Q: The target is a helix-turn-helix transcriptional regulator from Streptomyces, possibly one domain of it: MIRLTQRQRQVLLLAAAGNSNARIASVLGNSAGSVAETLTAAYRRLGASDRTHAVTLAIYHGVISIGDLARIAQPADAQDQETVA
The starting binder is a 93-residue minibinder: MSARERARERLRRRAERIESLLEEFRRLWREDPEAGFEAGYEIARAADREIADDSPPDLDSPAGRATFLFAIVLAEALEDERLREVFDEFLRR

Structure prediction before any mutation:
């Protein structure tokens, strides 16, 4: 059974949605280097050689689900965060 | 209302803008699962390499749409046990 840390899962989910490492870093409040290190650790746990391979393996092993993907596609935080000055 | 159900509906609405790509991936996987997976995987991999540090963060970019579509179709396809065996063999390479 393959398990990723919560951070590793979050990063992979954002990558699966087509976000660059820099964009992922911005969303999570981290540096792009920190995102890259998180991905490298995730690849090691998954046996992956690149981002697409890692995303594929995560979905194959059930670490990322269709429900997770549906949630990441939702801009609800933008709607919930209604721009209140 | 179920958060999971709402999330799936929102994903479906965003995917409507890329529905033709979704149908193409699904068609390939149904007719020849091994060939379809290889094609979709390579398209997603090529798209991922085109994602720049300043690319749009959602489905508005062609690369983002291709990457996300592959993930969705893969997650749906893995509900079929036959396709799981095909994918397992491919992923061992």
């Amino acid at each position: 059974m393959i398990r990723l840390t919560q951070r590793q899962r979050q990063v992979l989910l954002l990558a699966a949605a087509g976000n660059s490492n820099a964009r992922i870093a911005s969303v999570l409040g981290n540096s792009a280097g920190s995102v890259a290190e998180t991905l490298t650790a995730a690849y090691r746990r998954l046996g992956a050689s690149d981002r697409t391979h890692a995303v594929t393996l995560a979905i194959y092993h059930g670490v990322i689900s269709i429900g997770d993907l549906a949630r990441i596609a939702q801009p609800a935080d933008a709607q919930d965060q209604e721009t209140v000055a | 209302m179920s958060a999971r159900e709402r999330a799936r509906e929102r994903l479906r609405r965003r995917a409507e803008r890329i529905e033709s790509l979704l149908e193409e991936f699904r068609r390939l996987w149904r007719e020849d699962p091994e060939a379809g997976f290889e094609a979709g995987y390579e398209i997603a991999r090529a798209a991922d390499r085109e994602i720049a540090d300043d690319s749009p963060p959602d489905l508005d970019s062609p690369a983002g749409r291709a990457t996300f579509l592959f993930a969705i179709v893969l997650a749906e396809a893995l509900e079929d046990e036959r396709l799981r065996e095909v994918f397992d063999e491919f992923l061992r390479r």
Where does the binder sit, and what holds it there?

A: It sits on a surface built mostly from target helices, covering A15 to A17, R51 to Y60 and I66 to A73, plus the loop around G18 to S20. Binder helix 3 lies over the greasy part: F68 packs on the target's A17, L69, I72 and A73, while L74 and L78 cover I59. Helix 4 brings L91 to the target's T56, L57 and Y60, and D88 hydrogen-bonds to Y60. Helix 2 supplies charge, with R45 facing the target's D50 and D48 facing its R51. Everything here, structures and outcomes alike, is a model's prediction; none of it has been observed in an experiment.

Q: Start with binder helix 3, where T67 packs on the target's G18. Would T67→N likely compromise the hold of the binder on the target?

A: Unlikely; the predicted hold stays about the same. N67 only grazes the target's A15, A16 and G18, where T67 packs on G18. Both side chains are small and polar, which may be why the swap costs so little. The working design keeps T67.

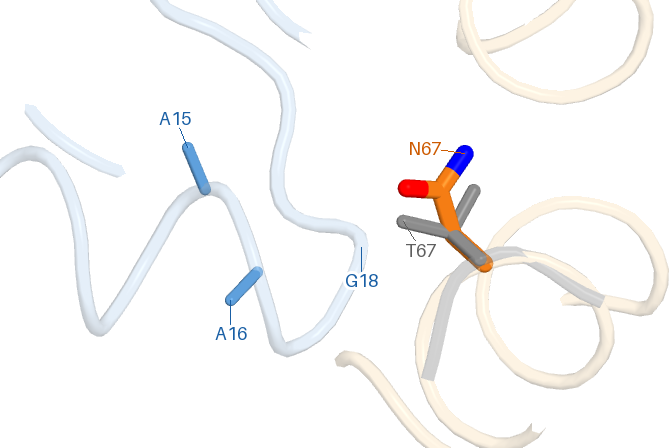
T67→N in close-up, with the old side chain gray, the new one orange and the target's A15, A16 and G18 blue. The close-ups each come from a single predicted structure, whose polar contacts are dashed; a bond that most other predictions lack is treated as absent in the text.

Q: Next, a triple variant: P57→V in the loop, A71→L in helix 3 and D88→S in helix 4. What does it do to the binding of the binder?

A: It impairs predicted binding. L71 gains contacts with the target's A16, V55 and I59 but gives up L69, and V57 moves onto G18. S88 still packs on the target's Y60 without the hydrogen bond D88 makes. Elsewhere, the binder's F68 loses A17 and T67 loses G18. The extra greasy contact at 71 evidently doesn't make up for the rest, though the three substitutions can't be separated. The working design is unchanged.

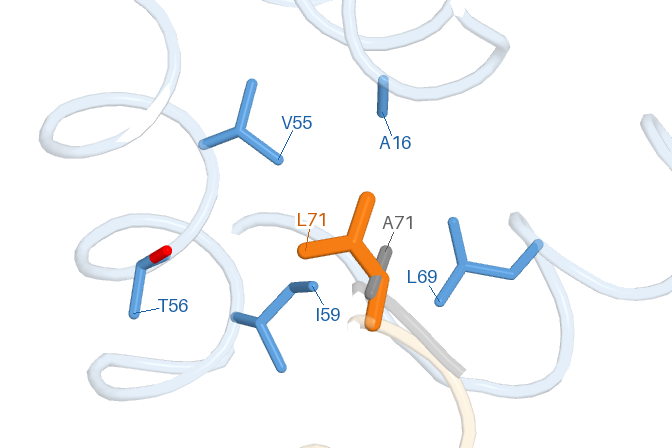
A71→L in close-up, with the target's A16, V55, T56, I59 and L69.

Q: Now R4→K in helix 1, D48→A in helix 2 and L83→A in helix 4. Would this variant be preferred over the working design for engaging the target?

A: No, the working design is predicted to bind far better. The model no longer places the variant with confidence, so there are no new contacts to compare. Before the change, R4 and L83 have no steady contact with the target, while D48 forms a salt bridge with the target's R51. Alanine carries no charge to replace it, a likely but unproven reason here. None of the three is carried forward.

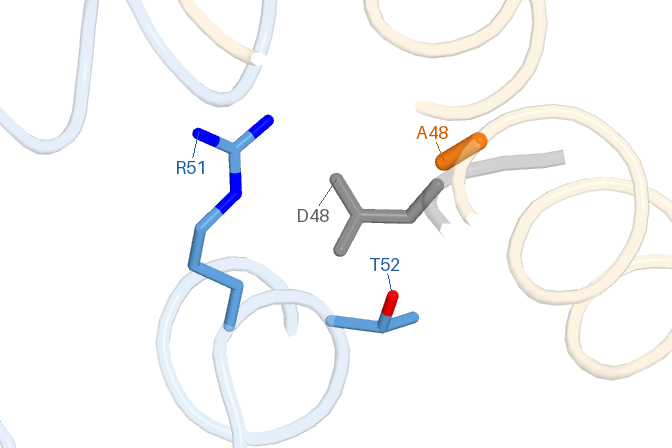
D48→A laid onto the earlier design's pose, with the target's R51 and T52.

Q: What about D48→E, L74→F and A75→W together, one in helix 2 and two in helix 3? Can you tell whether they damage the interface?

A: Yes, predicted binding suffers badly, and again the model finds no placement it trusts. In the working design L74 packs on the target's T56 and I59, and the small A75 packs on I66. Phenylalanine and especially tryptophan are bulkier, so crowding is a plausible cause. D48→E keeps the negative charge but lengthens the side chain, and nothing here isolates its share. The working design stays as it is.

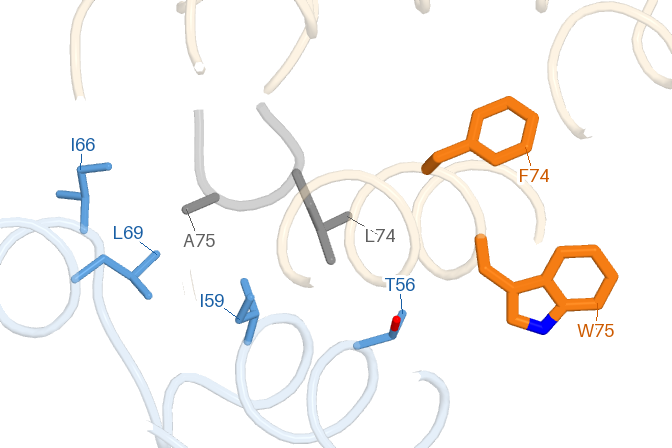
A75→W and L74→F laid onto the earlier design's pose, with the target's T56, I59, I66 and L69.

Q: Take D48→A by itself, then. Would it likely compromise the hold of the binder on the target?

A: Yes, by a wide margin in the prediction. The variant has no confident placement, and this time no other substitution shares the blame. D48 is the binder's partner for the target's positively charged R51, and alanine can't form that salt bridge. Losing it is the simplest explanation. D48 stays.

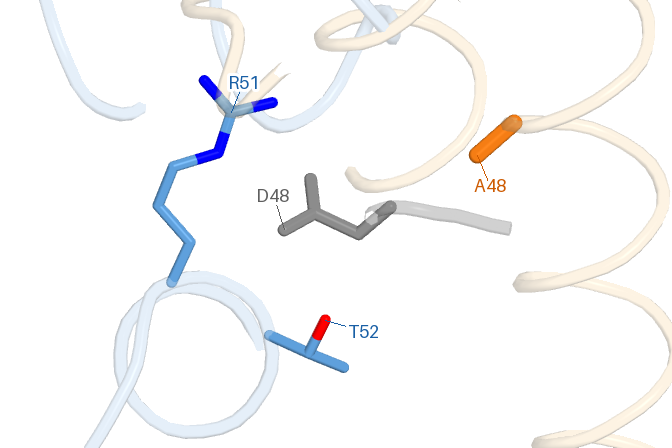
D48→A laid onto the earlier design's pose, with the target's R51 and T52.

Q: Consider A7→M and R14→A in helix 1, with I72→V in helix 3. What do they do to binding?

A: They leave predicted binding about unchanged. Positions 7 and 14 have no steady target contact before or after. V72 still brushes the target's L69 but no longer I66, a small change for a slightly smaller greasy side chain. Nearby, the binder's D58 picks up hydrogen bonds to the target's N19, and T67 trades its packing on G18 for a hydrogen bond to the backbone of A16. Those shifts bring no clear predicted gain, and the working design remains the start.

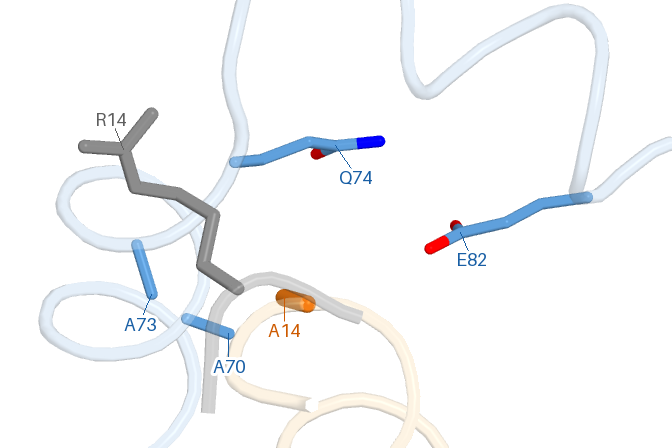
R14→A, with the old binder laid onto the new pose and the target's A70, A73, Q74 and E82.

Q: Now R10→A in helix 1, with F37→M and R45→Q in helix 2. Would this variant be preferred over the working design?

A: No, the working design is predicted to bind far better, and the variant has no reliable placement. R10 doesn't steadily touch the target, but F37 packs on its T56, and R45 forms a salt bridge with its D50 while packing on T52. Glutamine has no charge to pair with D50, so that loss may contribute. The effect of F37→M can't be separated from it. All three are dropped.

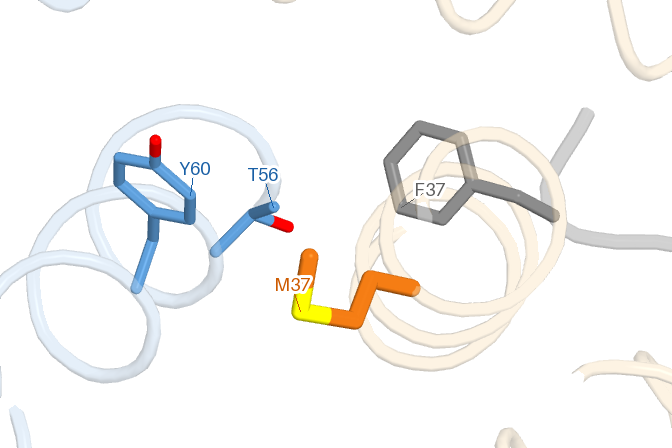
F37→M laid onto the earlier design's pose, with the target's T56 and Y60.

Q: Return to helix 3 with T67→N, A71→N and I72→V. Does this variant damage the interface?

A: No, it is predicted to benefit binding. N71 gives up A71's packing on the target's L69, but its side chain hydrogen-bonds to the backbone of A16 and packs on I59. N67 lightly touches A15, A16, G18 and T52, and V72 keeps its light contacts with I66 and L69. The new hydrogen bond is a reasonable explanation, since T67→N alone makes little difference, but A71→N isn't tested by itself. The working design now carries N67, N71 and V72.

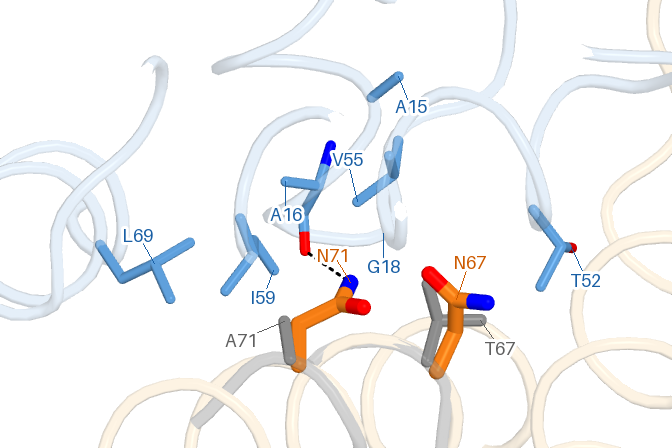
A71→N and T67→N in close-up, with the target's A15, A16, G18, T52, V55, I59 and L69.

Q: From that design, try R45→H in helix 2, E76→I in helix 3 and F87→N in helix 4. Would they likely compromise the hold?

A: Yes, severely in the prediction, with no confident placement for the variant. R45 holds the salt bridge to the target's D50, E76 packs on I66, and F87 only brushes Y60. Histidine is a weaker positive partner than arginine at neutral pH, which may matter at 45. With three substitutions at once, the cause stays open. R45, E76 and F87 remain.

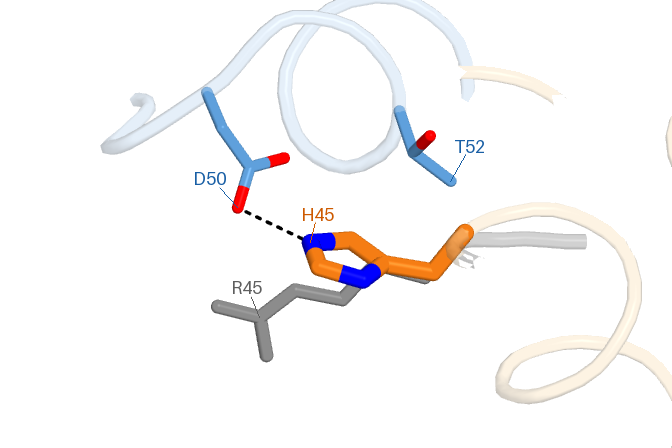
R45→H in close-up, with the target's D50 and T52.

Q: What does D48→H, alone, do to the binding of the binder?

A: It greatly impairs predicted binding, and the binder's placement is again uncertain. In this working design D48 pairs with the target's R51 and also hydrogen-bonds to T52. Histidine lacks the negative charge that R51 calls for, which probably explains the drop. Aspartate is kept.

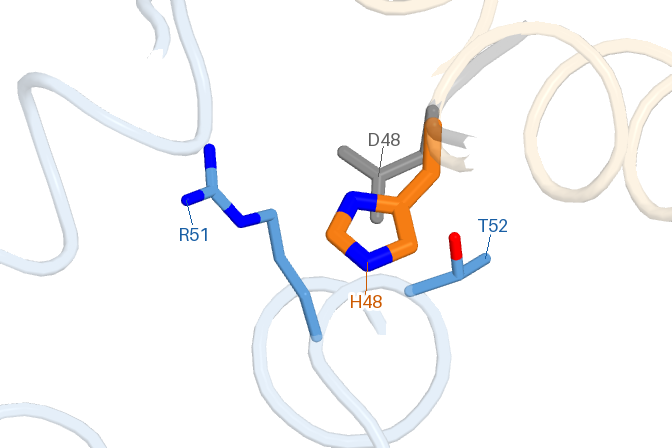
D48→H in close-up, with the target's R51 and T52.

Q: In helix 4, F87 only brushes the target's Y60. Would the F87→V variant be preferred over the working design?

A: Yes, it is predicted to bind better, and the gain belongs to this one substitution. V87 packs on Y60 where F87 barely reaches it. Valine is smaller but still greasy, so it may simply fit this spot better than a large ring. V87 joins the working design.

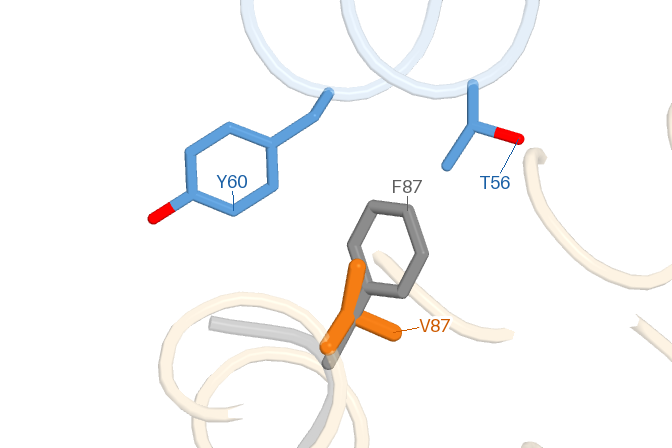
F87→V in close-up, with the target's T56 and Y60.

Q: Next come D58→S in the loop, V72→I in helix 3 and D88→E in helix 4. Do they damage the interface?

A: No, predicted binding improves. D58 has a salt bridge with the target's R23; S58 instead hydrogen-bonds to the backbone of A17 and packs on G18. I72 makes the same light contacts as V72. E88 packs on Y60 without D88's hydrogen bond. The binder's D53 also gains A22, N67 gains G18 and F68 regains I72. The small, polar S58 may suit this tight stretch, but the three substitutions aren't separated. All are carried forward, which returns position 72 to its original isoleucine.

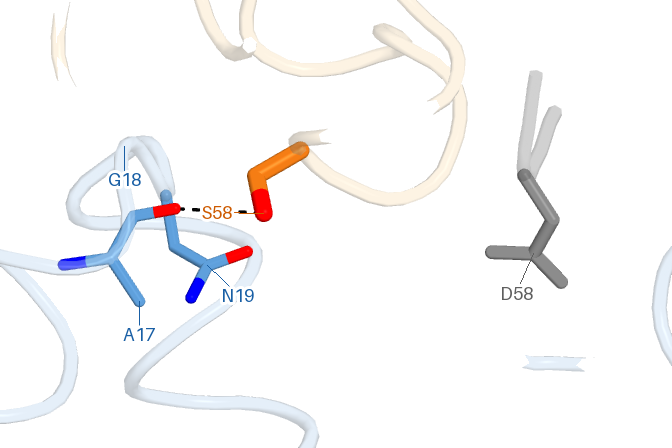
D58→S, with the old binder laid onto the new pose and the target's A17, G18 and N19.

Q: Now R10→Q in helix 1, R45→K in helix 2 and D53→H in the loop. Would they likely compromise the hold?

A: Yes, the predicted hold weakens. K45 still packs on the target's T52, but the salt bridge to D50 is gone even though lysine is positively charged. H53 loses D53's contact with A22, and the binder's S58 and N67 lose their contacts too. E88 gains a hydrogen bond to Y60, evidently not enough to compensate. The losses at 45 and 53 are both candidates. The working design is unchanged.

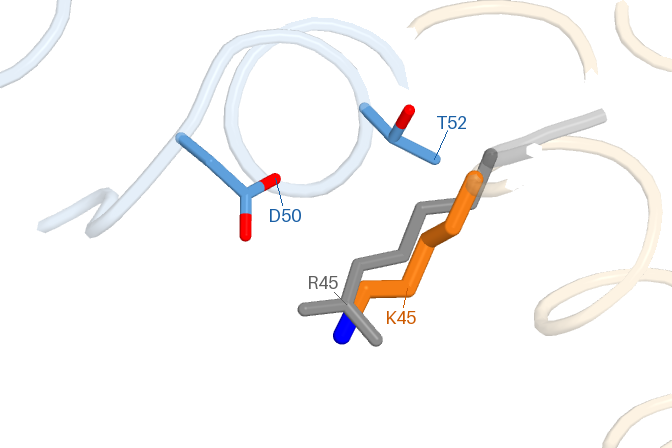
R45→K in close-up, with the target's D50 and T52.

Q: What do D48→A, S58→D and N71→T do together?

A: They impair predicted binding greatly. A48 still packs on the target's R51 but has no salt bridge, and D58 loses S58's contacts with A17 and G18. T71 keeps the hydrogen bond to the backbone of A16 and even packs on V55, I59 and L69. Since D48→A is very damaging alone, the lost charge is the likeliest main cause; the shares of the other two are unknown. None is kept.

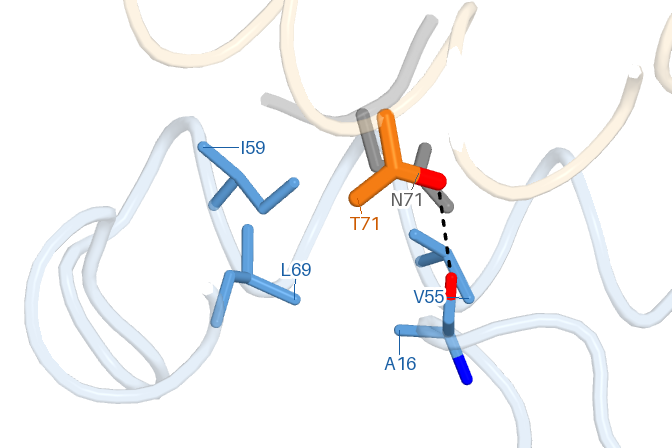
N71→T in close-up, with the target's A16, V55, I59 and L69.

Q: And I18→P in helix 1, N71→H in helix 3 and E88→D in helix 4? Would that variant be preferred?

A: No, the working design is predicted to bind better. H71 keeps the hydrogen bond to the backbone of A16 and adds packing on the target's A16 and V55, while D88 regains its hydrogen bond to Y60. The contacts therefore don't explain the loss. Position 18 doesn't steadily touch the target, but proline commonly disrupts helices, so harm to the binder's own fold is possible. All three are set aside.

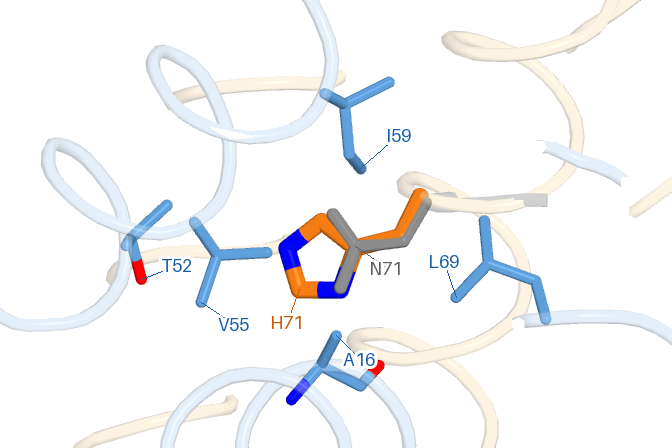
N71→H in close-up, with the target's A16, T52, V55, I59 and L69.

Q: Does P57→I, alone in the loop, damage the interface?

A: Yes, predicted binding suffers. P57 packs on the target's R23, whereas I57 only skims R23 and S20. That weaker contact is a plausible reason, and it suggests that being greasy isn't enough here. Proline stays.

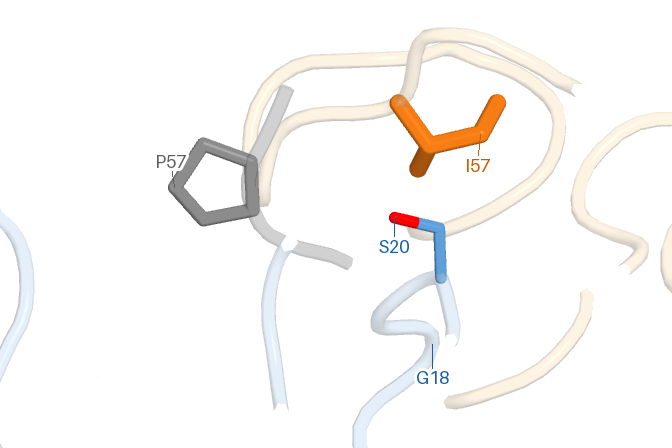
P57→I, with the old binder laid onto the new pose and the target's G18 and S20.

Q: Try S58→E in the loop, F68→L in helix 3 and L91→K in helix 4. Would they likely compromise the hold?

A: Yes, very much so in the prediction. E58 loses the hydrogen bond to the backbone of A17 and barely touches the target's R23. L68 keeps A17 and A73 but loses L69 and I72. K91 keeps L57 and Y60, loses T56 and reaches H61. Placing a charge at a greasy contact and shrinking F68 are both plausible causes, but they can't be ranked. The working design holds.

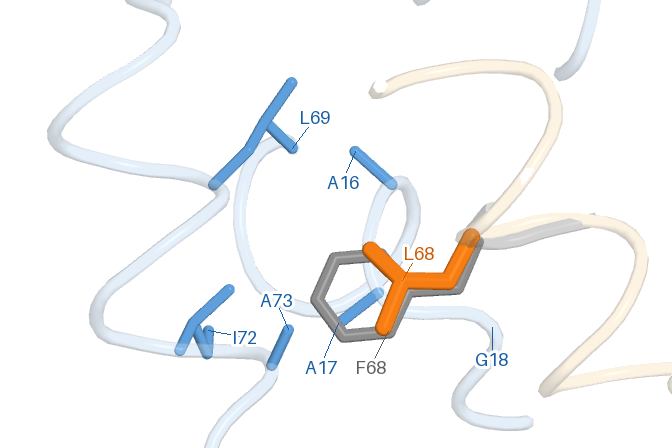
F68→L in close-up, with the target's A16, A17, G18, L69, I72 and A73.

Q: What about I51→V in the loop, with V87→T and L91→T in helix 4? What do they do to binding?

A: They greatly impair it in the prediction. V51 trades the target's G18 for N19 and keeps S20. T87 packs on Y60, but T91 keeps only L57, losing T56 and Y60. Threonine is smaller and more polar than leucine, so the loss at 91 is a likely contributor, though not an isolated one. None is adopted.

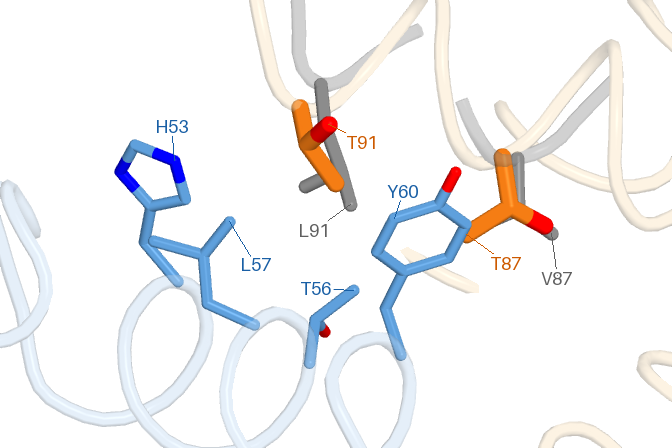
L91→T and V87→T in close-up, with the target's H53, T56, L57 and Y60.

Q: Which design is best overall, then?

A: The one carrying D58→S, T67→N, A71→N, F87→V and D88→E. It is predicted to bind far better than the start, with a confident interface.
The final binder: MSARERARERLRRRAERIESLLEEFRRLWREDPEAGFEAGYEIARAADREIADDSPPSLDSPAGRANFLFNIVLAEALEDERLREVVEEFLRR

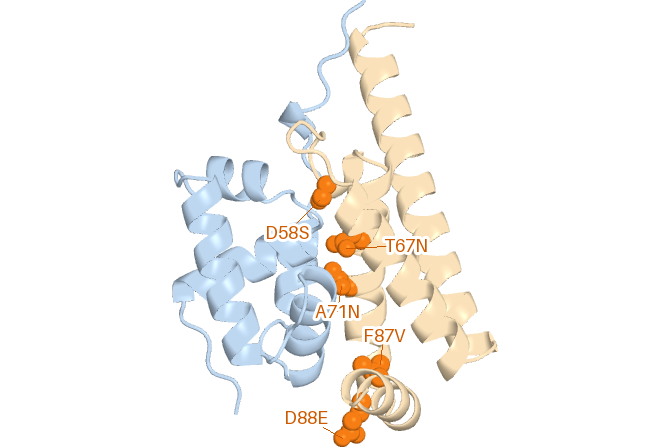
The whole final complex, with the target pale blue, the binder pale orange and the side chains that differ from the start shown as orange spheres.

Q: What does this target want from a binder?

A: The predictions favor a negative charge at binder position 48, facing the target's R51. Aspartate is the safe choice: alanine and histidine each fail alone, and glutamate appears only in a losing combination. At 45 they favor arginine, facing D50; glutamine, histidine and lysine all appear in losing combinations.

Over the target's greasy helices, keep F68, L74, L78 and L91. Shrinking F68, or making 91 polar or charged, goes with large predicted losses, though always alongside other changes. Position 87 favors a small greasy valine over phenylalanine. P57 is best left alone, since isoleucine is worse by itself.

Near the target's A16 to G18, small polar side chains look suitable: serine at 58, asparagine at 71, and either threonine or asparagine at 67. The evidence for 58 and 71 comes from combinations, and a hydrogen bond at 71 doesn't rescue a variant that loses elsewhere. Positions 72 and 88 look more flexible: isoleucine and valine both serve at 72, and aspartate and glutamate both appear in good designs at 88.

Above all, avoid giving up the charge at 48, and don't assume that more contacts mean tighter predicted binding.